Q: What surface of the target does this minibinder cover?

A: It covers a mixed patch on the bacterial molybdopterin synthase catalytic subunit, where helices, strands and loops present methionines and aromatic rings among charged side chains. Two helices of the 69-residue binder lie against it. All structures and outcomes here are predictions, so experiments might tell a different story.

Q: The target sequence is: MKNFAITQEEIEIQRLIEWVKDPNCGAVCTFMGTVRELTNGKRTLYLEYEAYQEMAEKMLERIGNEVLEKFQCRKIAMVHRVGRLDTEEVAVGIAVSAPHRKDAFEACRYAIDRVKEFVPIWKKEYREDGSFWVECTCSESR

The starting binder is: GMSVLDALAAAHHELKELVRREKDPEKRSLDIEEQRRVQKEAYKALVEEGANYYTIEFLGHRIELRVDR

Structure prediction before any mutation:
Amino acid sequence: MKNFAITQEEIEIQRLIEWVKDPNCGAVCTFMGTVRELTNGKRTLYLEYEAYQEMAEKMLERIGNEVLEKFQCRKIAMVHRVGRLDTEEVAVGIAVSAPHRKDAFEACRYAIDRVKEFVPIWKKEYREDGSFWVECTCSESR
Amino acid sequence: GMSVLDALAAAHHELKELVRREKDPEKRSLDIEEQRRVQKEAYKALVEEGANYYTIEFLGHRIELRVDR
Repeated sequence: MKNFAITQEEIEIQRLIEWVKDPNCGAVCTFMGTVRELTNGKRTLYLEYEAYQEMAEKMLERIGNEVLEKFQCRKIAMVHRVGRLDTEEVAVGIAVSAPHRKDAFEACRYAIDRVKEFVPIWKKEYREDGSFWVECTCSESR
Repeated sequence: GMSVLDALAAAHHELKELVRREKDPEKRSLDIEEQRRVQKEAYKALVEEGANYYTIEFLGHRIELRVDR
């Protein structure tokens, strides 16, 4: 398994977990980003993710190395799915192993924040009223 | 100096911030489509073709990428 990948296949989070497990780690933290049905009262029929695969995979690797340098964690795997996704399907999976749970949680949260900020992945929402490229920060609070 | 990947990551972030300023969903969608295009061109120039310098023009802004190797 490549531990930093863009894929067209369904994400199997258990494979990421198995990849990051380590005899000296007492914690594994995972994140799964899933497709939501309703955004601002408009129903999403499905999403399409696109990435520049070579650049995105290099950026995932760089973020993974940054996480390993910044946090006391042992292994990290990050996979982002592209192509058509229906509601509830997993778009991104992250797994992090660490000796202790605090480090696993902090590294995992940091990892997904960096992915969303810096990795060139775009999504197009196909809604009842048309299709639009959208920013993934539509959960902004007021 | 800034590596190629750091320069491209910083540019991606900067372009996202410019796109976020547009509140009209249809216009923002067109801006994102253009963002995708200009970022792919920058990647090709800096990573695939080995250029040390590239300028992105986007939404009336100029973003200059200078990389150290």

What does His12→Phe do in the binder's first helix?

A: The modelled interaction gets stronger, and this candidate becomes the running best. His12 hydrogen-bonds to the backbone of target Val119. Phenylalanine gives up Val119 and Trp122, keeps Phe118 and Pro120, and reaches Met55 and Met59. A nonpolar ring probably suits this greasy patch better.

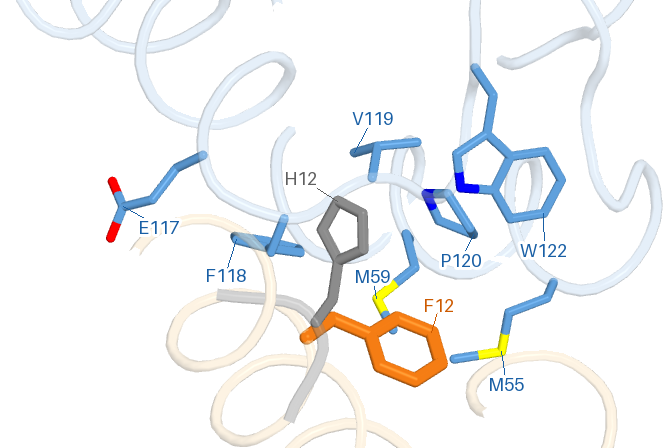
His12→Phe near target Met55, Met59, Phe118 and Pro120, with the old side chain gray, the new one orange and target residues blue. Throughout, dashed lines are the polar contacts of just the one model drawn; the text follows the consensus of the predictions, so the two can differ.

Q: And Ser29→Gln, in the second helix?

A: It scores far below the running best. Both side chains touch target Phe132 and Trp133 and bond to the Trp133 backbone, so local contacts don't explain the drop. Elsewhere, binder Glu26 leaves target Phe132.

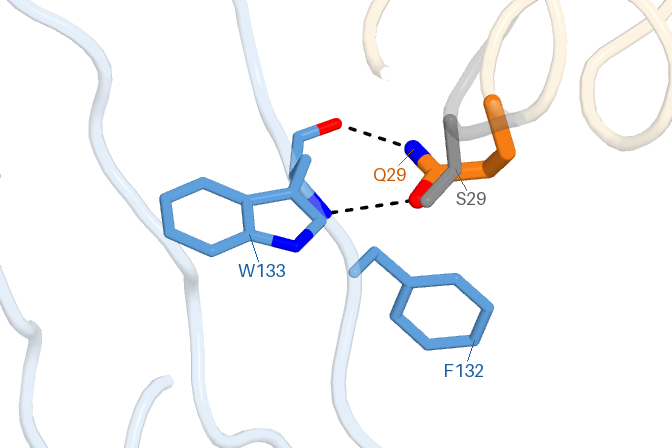
Ser29→Gln beside target Phe132 and Trp133.

Q: What about Arg20→Gln with Lys44→His?

A: This candidate is expected to be a much weaker binder. Arg20 forms a salt bridge with target Glu135 and bonds to the Lys116 backbone, whereas the shorter, neutral glutamine only grazes Glu135. Neither residue at 44 makes lasting contact, which points to position 20 without isolating it.

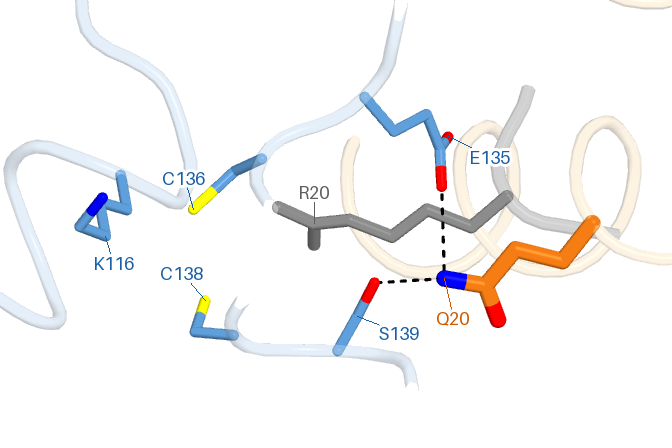
Arg20→Gln near target Lys116 and Glu135.

Q: How does Asp6→His fare with Ala9→Val?

A: By the model, it is far less likely to bind, and it can't be placed reliably. Histidine removes the negative charge paired with target Arg62, and branched valine may crowd the spot where alanine meets Arg62 and Phe118. Either could be responsible.

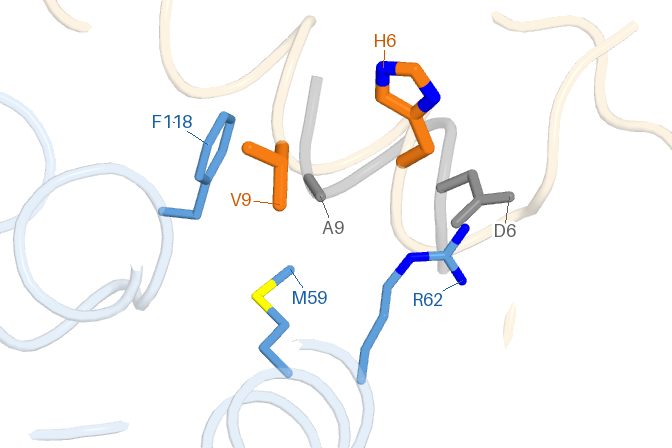
Asp6→His and Ala9→Val near target Met59, Arg62 and Phe118.

Q: What happens with Gln39→Met?

A: The modelled interaction gets weaker. Methionine still rests on target Trp122 but loses glutamine's hydrogen bond to it. Binder Phe12 also trades target Met55 and Met59 for Val119 and Trp122.

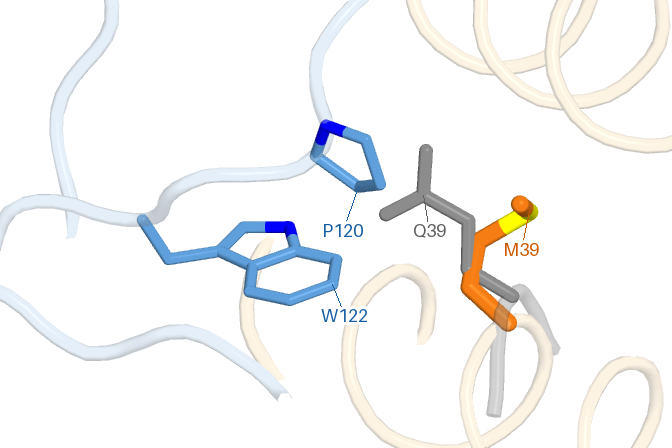
Gln39→Met beside target Pro120 and Trp122.

Q: And His13→Asn?

A: The swap is computed to be strongly unfavorable. Histidine lies against target Glu117, which the smaller asparagine scarcely reaches. Binder Phe12 also loses target Pro120, and binder Asp6 approaches the like-charged target Glu66, suggesting a disturbance along the first helix.

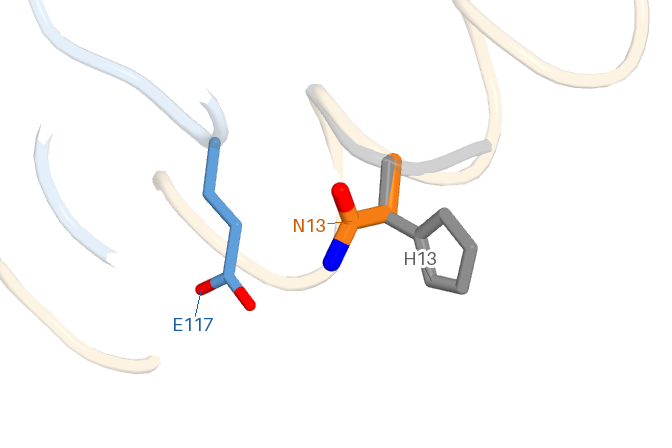
His13→Asn near target Glu117, with the old binder laid onto the new pose.

Q: What does Leu5→Trp do?

A: It scores far below the running best. Leucine touches target Lys58, and tryptophan adds Met55 and Arg62. However, binder Phe12 and Lys16 both lose target Phe118, and Arg20 loses its backbone bond. The bulky ring may gain its contacts at the expense of the rest of the helix.

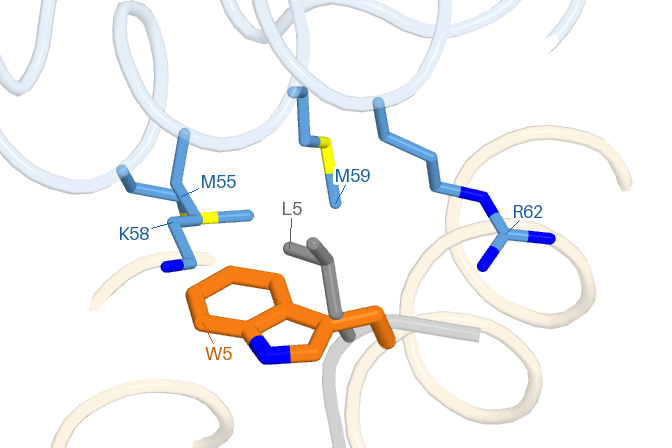
Leu5→Trp among target Met55, Lys58, Met59 and Arg62.

Q: How about Arg20→Lys?

A: A weaker binder is expected. Lysine touches target Glu135 and Thr137 but makes neither the salt bridge nor the bond to the Lys116 backbone. Positive charge alone seems insufficient, perhaps because arginine's longer, forked end can serve both partners.

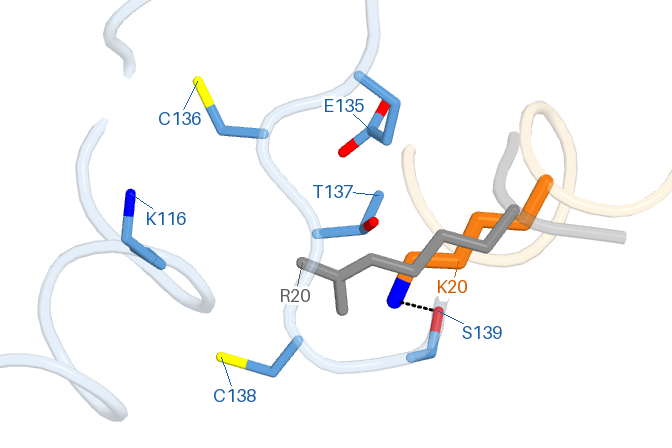
Arg20→Lys near target Lys116, Glu135 and Thr137.

Q: And Ala9→Ser together with Phe12→Met?

A: The model rates this candidate less likely to bind. Serine keeps target Phe118 but loses Arg62. Methionine touches Phe118 and Trp122, surrendering the ring's contacts with Met55, Met59 and Pro120. Poorer nonpolar packing is a plausible cause, though the swaps can't be separated.

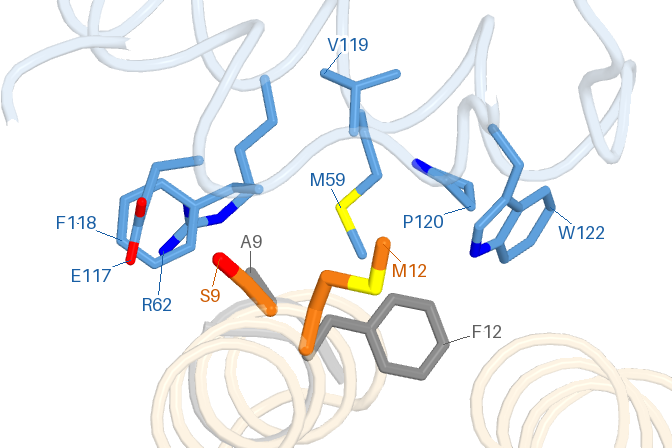
Ala9→Ser and Phe12→Met near target Met59, Arg62, Phe118 and Trp122.

Q: What comes of Leu5→Ile with Lys40→Val?

A: The pair scores above the running best, so both are carried forward alongside Phe12. Isoleucine keeps target Lys58 and adds Arg62. Valine meets target Tyr52 and Trp122 as lysine does, and a compact, uncharged group may suit those rings better. Binder Glu33 also gains a hydrogen bond to target Trp133. Neither swap can take the credit alone.

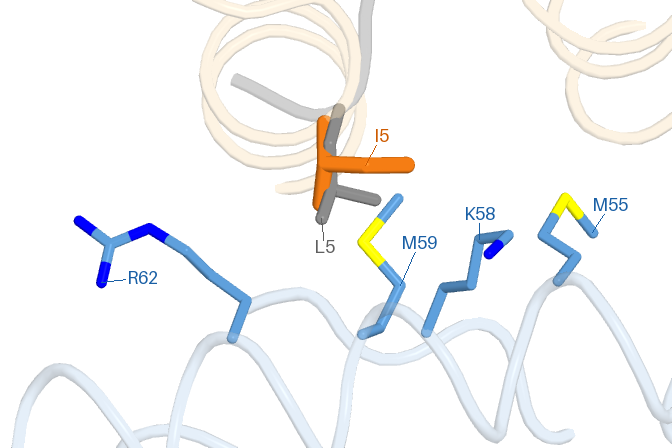
Leu5→Ile among target Met55, Lys58, Met59 and Arg62.

Q: What about Ala9→Met with Ser29→Gln?

A: It scores about level with the running best, which stays unchanged. Methionine extends beyond target Phe118 to Met59, Arg62 and Ile63, while glutamine keeps serine's contacts. Since Ser29→Gln alone is costly in the earlier background, the added packing may be offsetting a penalty.

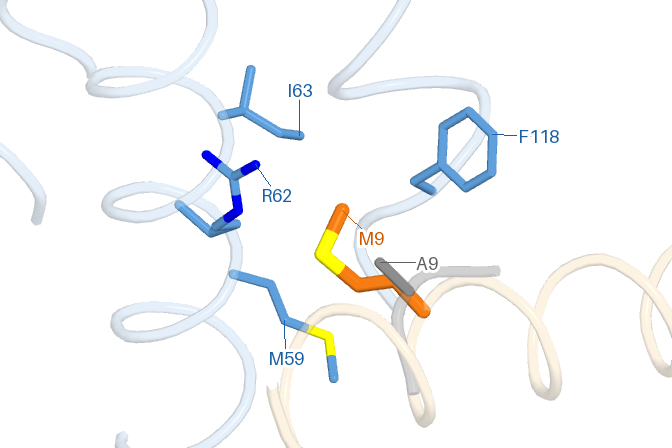
Ala9→Met among target Met59, Arg62, Ile63 and Phe118.

Q: And Ile32→Phe with Val40→Pro?

A: Binding becomes far less likely, by the model, and no dependable arrangement emerges. Ile32 fits against target Trp133, Val134 and Glu135, where phenylalanine may be too large. Proline replaces the valine facing Tyr52 and Trp122 and, lacking a backbone amide hydrogen, could disrupt the second helix.

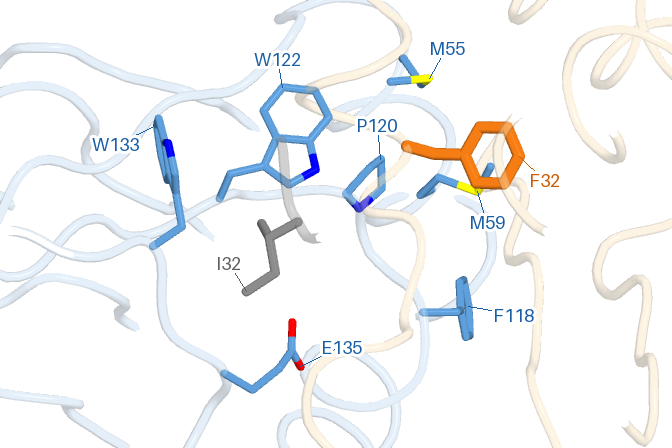
Ile32→Phe near target Trp122, Trp133 and Glu135, with the candidate laid onto the earlier design's pose.

Q: How does His13→Phe do with Val40→Tyr?

A: The modelled interaction gets much weaker. Phenylalanine keeps target Glu117 and adds Phe118, while tyrosine keeps Tyr52 but loses Trp122. Binder Phe12 comes away from target Met55 and Met59, so either new ring may be altering how the helices sit.

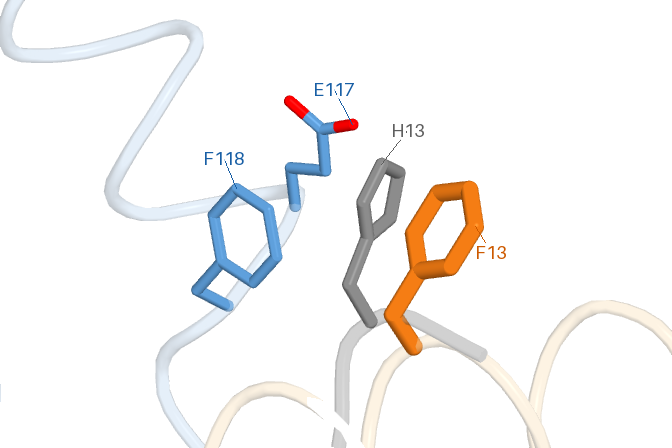
His13→Phe beside target Glu117 and Phe118.

Q: What about Gln39→Met with Glu48→Lys?

A: Predicted binding hardly changes, and neither swap is kept. Methionine exchanges the hydrogen bond to target Trp122 for packing against Trp122 and Met55. At 48, a hydrogen bond to target Tyr52 gives way to a salt bridge with Glu54. The trades appear to balance.

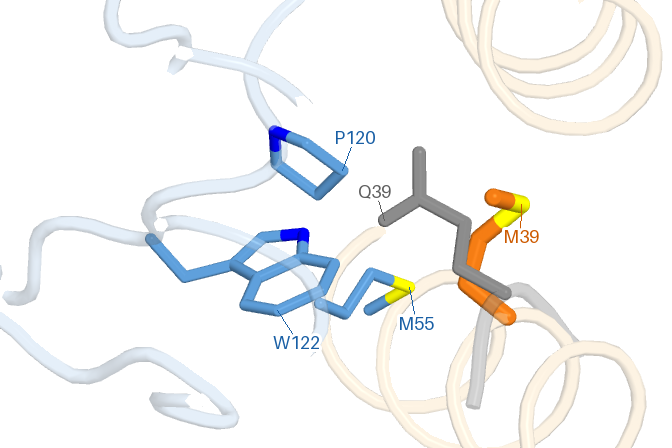
Gln39→Met near target Met55, Pro120 and Trp122.

Q: And Arg36→Phe?

A: That is computed to be highly unfavorable. Arginine forms a salt bridge with target Glu50 and lies against Trp122 and Trp133. Phenylalanine holds no steady contact, the binder shifts, and even its first helix loses contacts with target Lys58 and Phe118. Arg36 appears to anchor the whole arrangement.

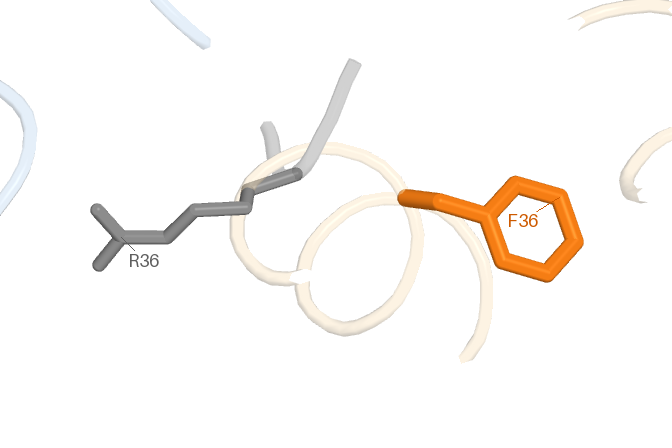
Arg36→Phe, with the old binder laid onto the new pose and no target residue drawn.

Q: What does Gln39→Met do alone on the current running best?

A: It scores about the same, so glutamine stays. Methionine again forfeits the hydrogen bond to target Trp122, but it reaches Met55, which it doesn't do in the Leu5 and Lys40 background. That contact may repay the loss. The result also suggests that Glu48→Lys is roughly neutral.

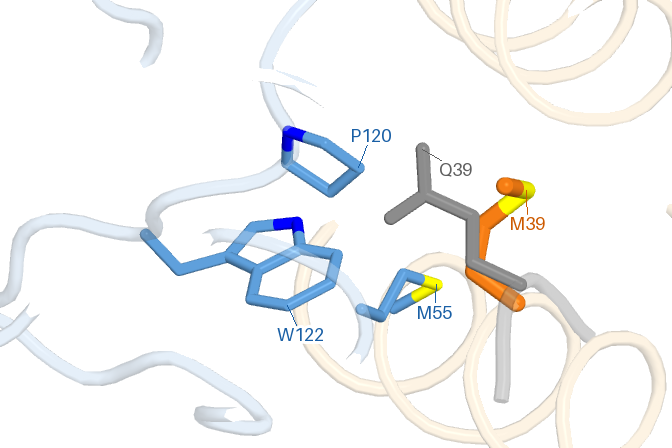
Gln39→Met beside target Met55, Pro120 and Trp122.

Q: How about Ile32→Thr?

A: A much weaker binder is expected. Isoleucine spans target Trp133, Val134 and Glu135, but the smaller, more polar threonine retains only Trp133. Both branch near the backbone, so hydrophobic reach seems to be what matters.

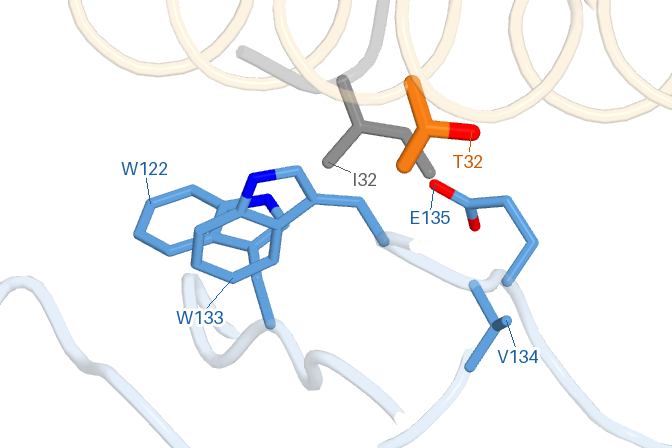
Ile32→Thr near target Trp133, Val134 and Glu135.

Q: And Phe12→Ile with Glu48→Leu?

A: The candidate scores far below the running best. Isoleucine keeps only target Phe118 from the ring's patch, and leucine trades the Tyr52 hydrogen bond for contact with Met55. The binder shifts, and its Asp6 pairs with target Arg114 instead of Arg62. Losing the ring is a likely cause, though it isn't isolated.

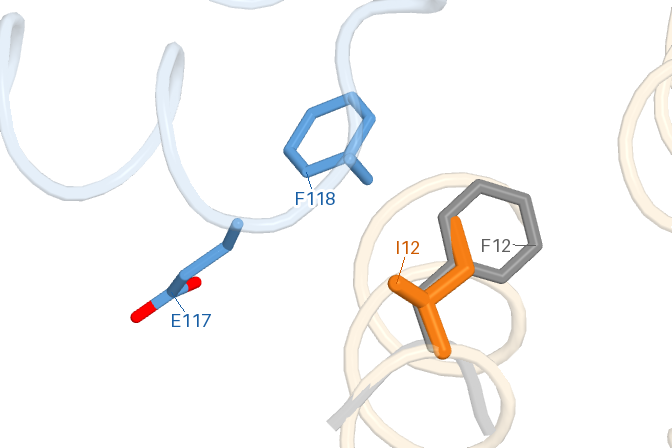
Phe12→Ile near target Glu117 and Phe118, with the old binder laid onto the new pose.

Q: What happens with Glu26→Pro and Tyr43→Arg?

A: The model finds binding far less likely and gives no trustworthy placement. Glu26 touches target Phe132, while Tyr43 rests against Tyr52, Met55 and Lys58. Arginine would put a positive charge near that lysine, and proline might distort the helix, but both explanations are tentative.

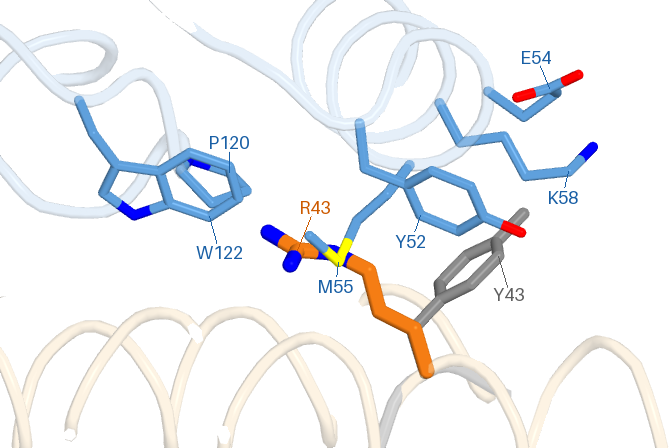
Tyr43→Arg near target Tyr52, Met55 and Lys58, with the candidate laid onto the earlier design's pose.

Q: Which design is the best overall?

A: The one carrying His12→Phe, Leu5→Ile and Lys40→Val. It scores far above the start, and its interface is predicted with confidence.

Its sequence is: GMSVIDALAAAFHELKELVRREKDPEKRSLDIEEQRRVQVEAYKALVEEGANYYTIEFLGHRIELRVDR

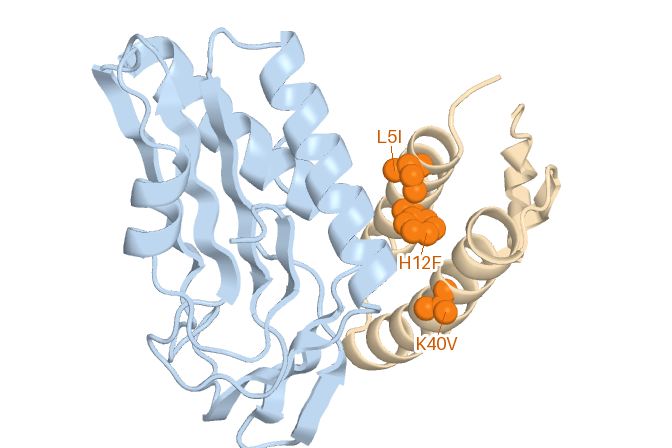
The whole final complex, with the target pale blue, the binder pale orange and side chains that differ from the start as orange spheres.

Q: What does this target want from a binder?

A: On the first helix, the predictions favor phenylalanine at 12, set against target Met55, Met59, Phe118 and Pro120. They also favor histidine at 13 beside target Glu117, and arginine at 20 to engage both Glu135 and the Lys116 backbone.

On the second helix, they favor serine at 29 and isoleucine at 32 along target Trp133, and arginine at 36 to join Glu50 and the tryptophans. Binder Ile5 and Val40 are favored as a pair. Keeping Asp6 opposite target Arg62 and Tyr43 against target Tyr52 looks prudent, though that rests on paired swaps. Positions 39 and 48 seem more tolerant, depending on the background.

The predictions argue against tryptophan at 5, smaller side chains at 13, 20 or 32, phenylalanine at 36 and, less certainly, proline in the second helix. Extra contact at one position is no sure gain when established contacts elsewhere give way.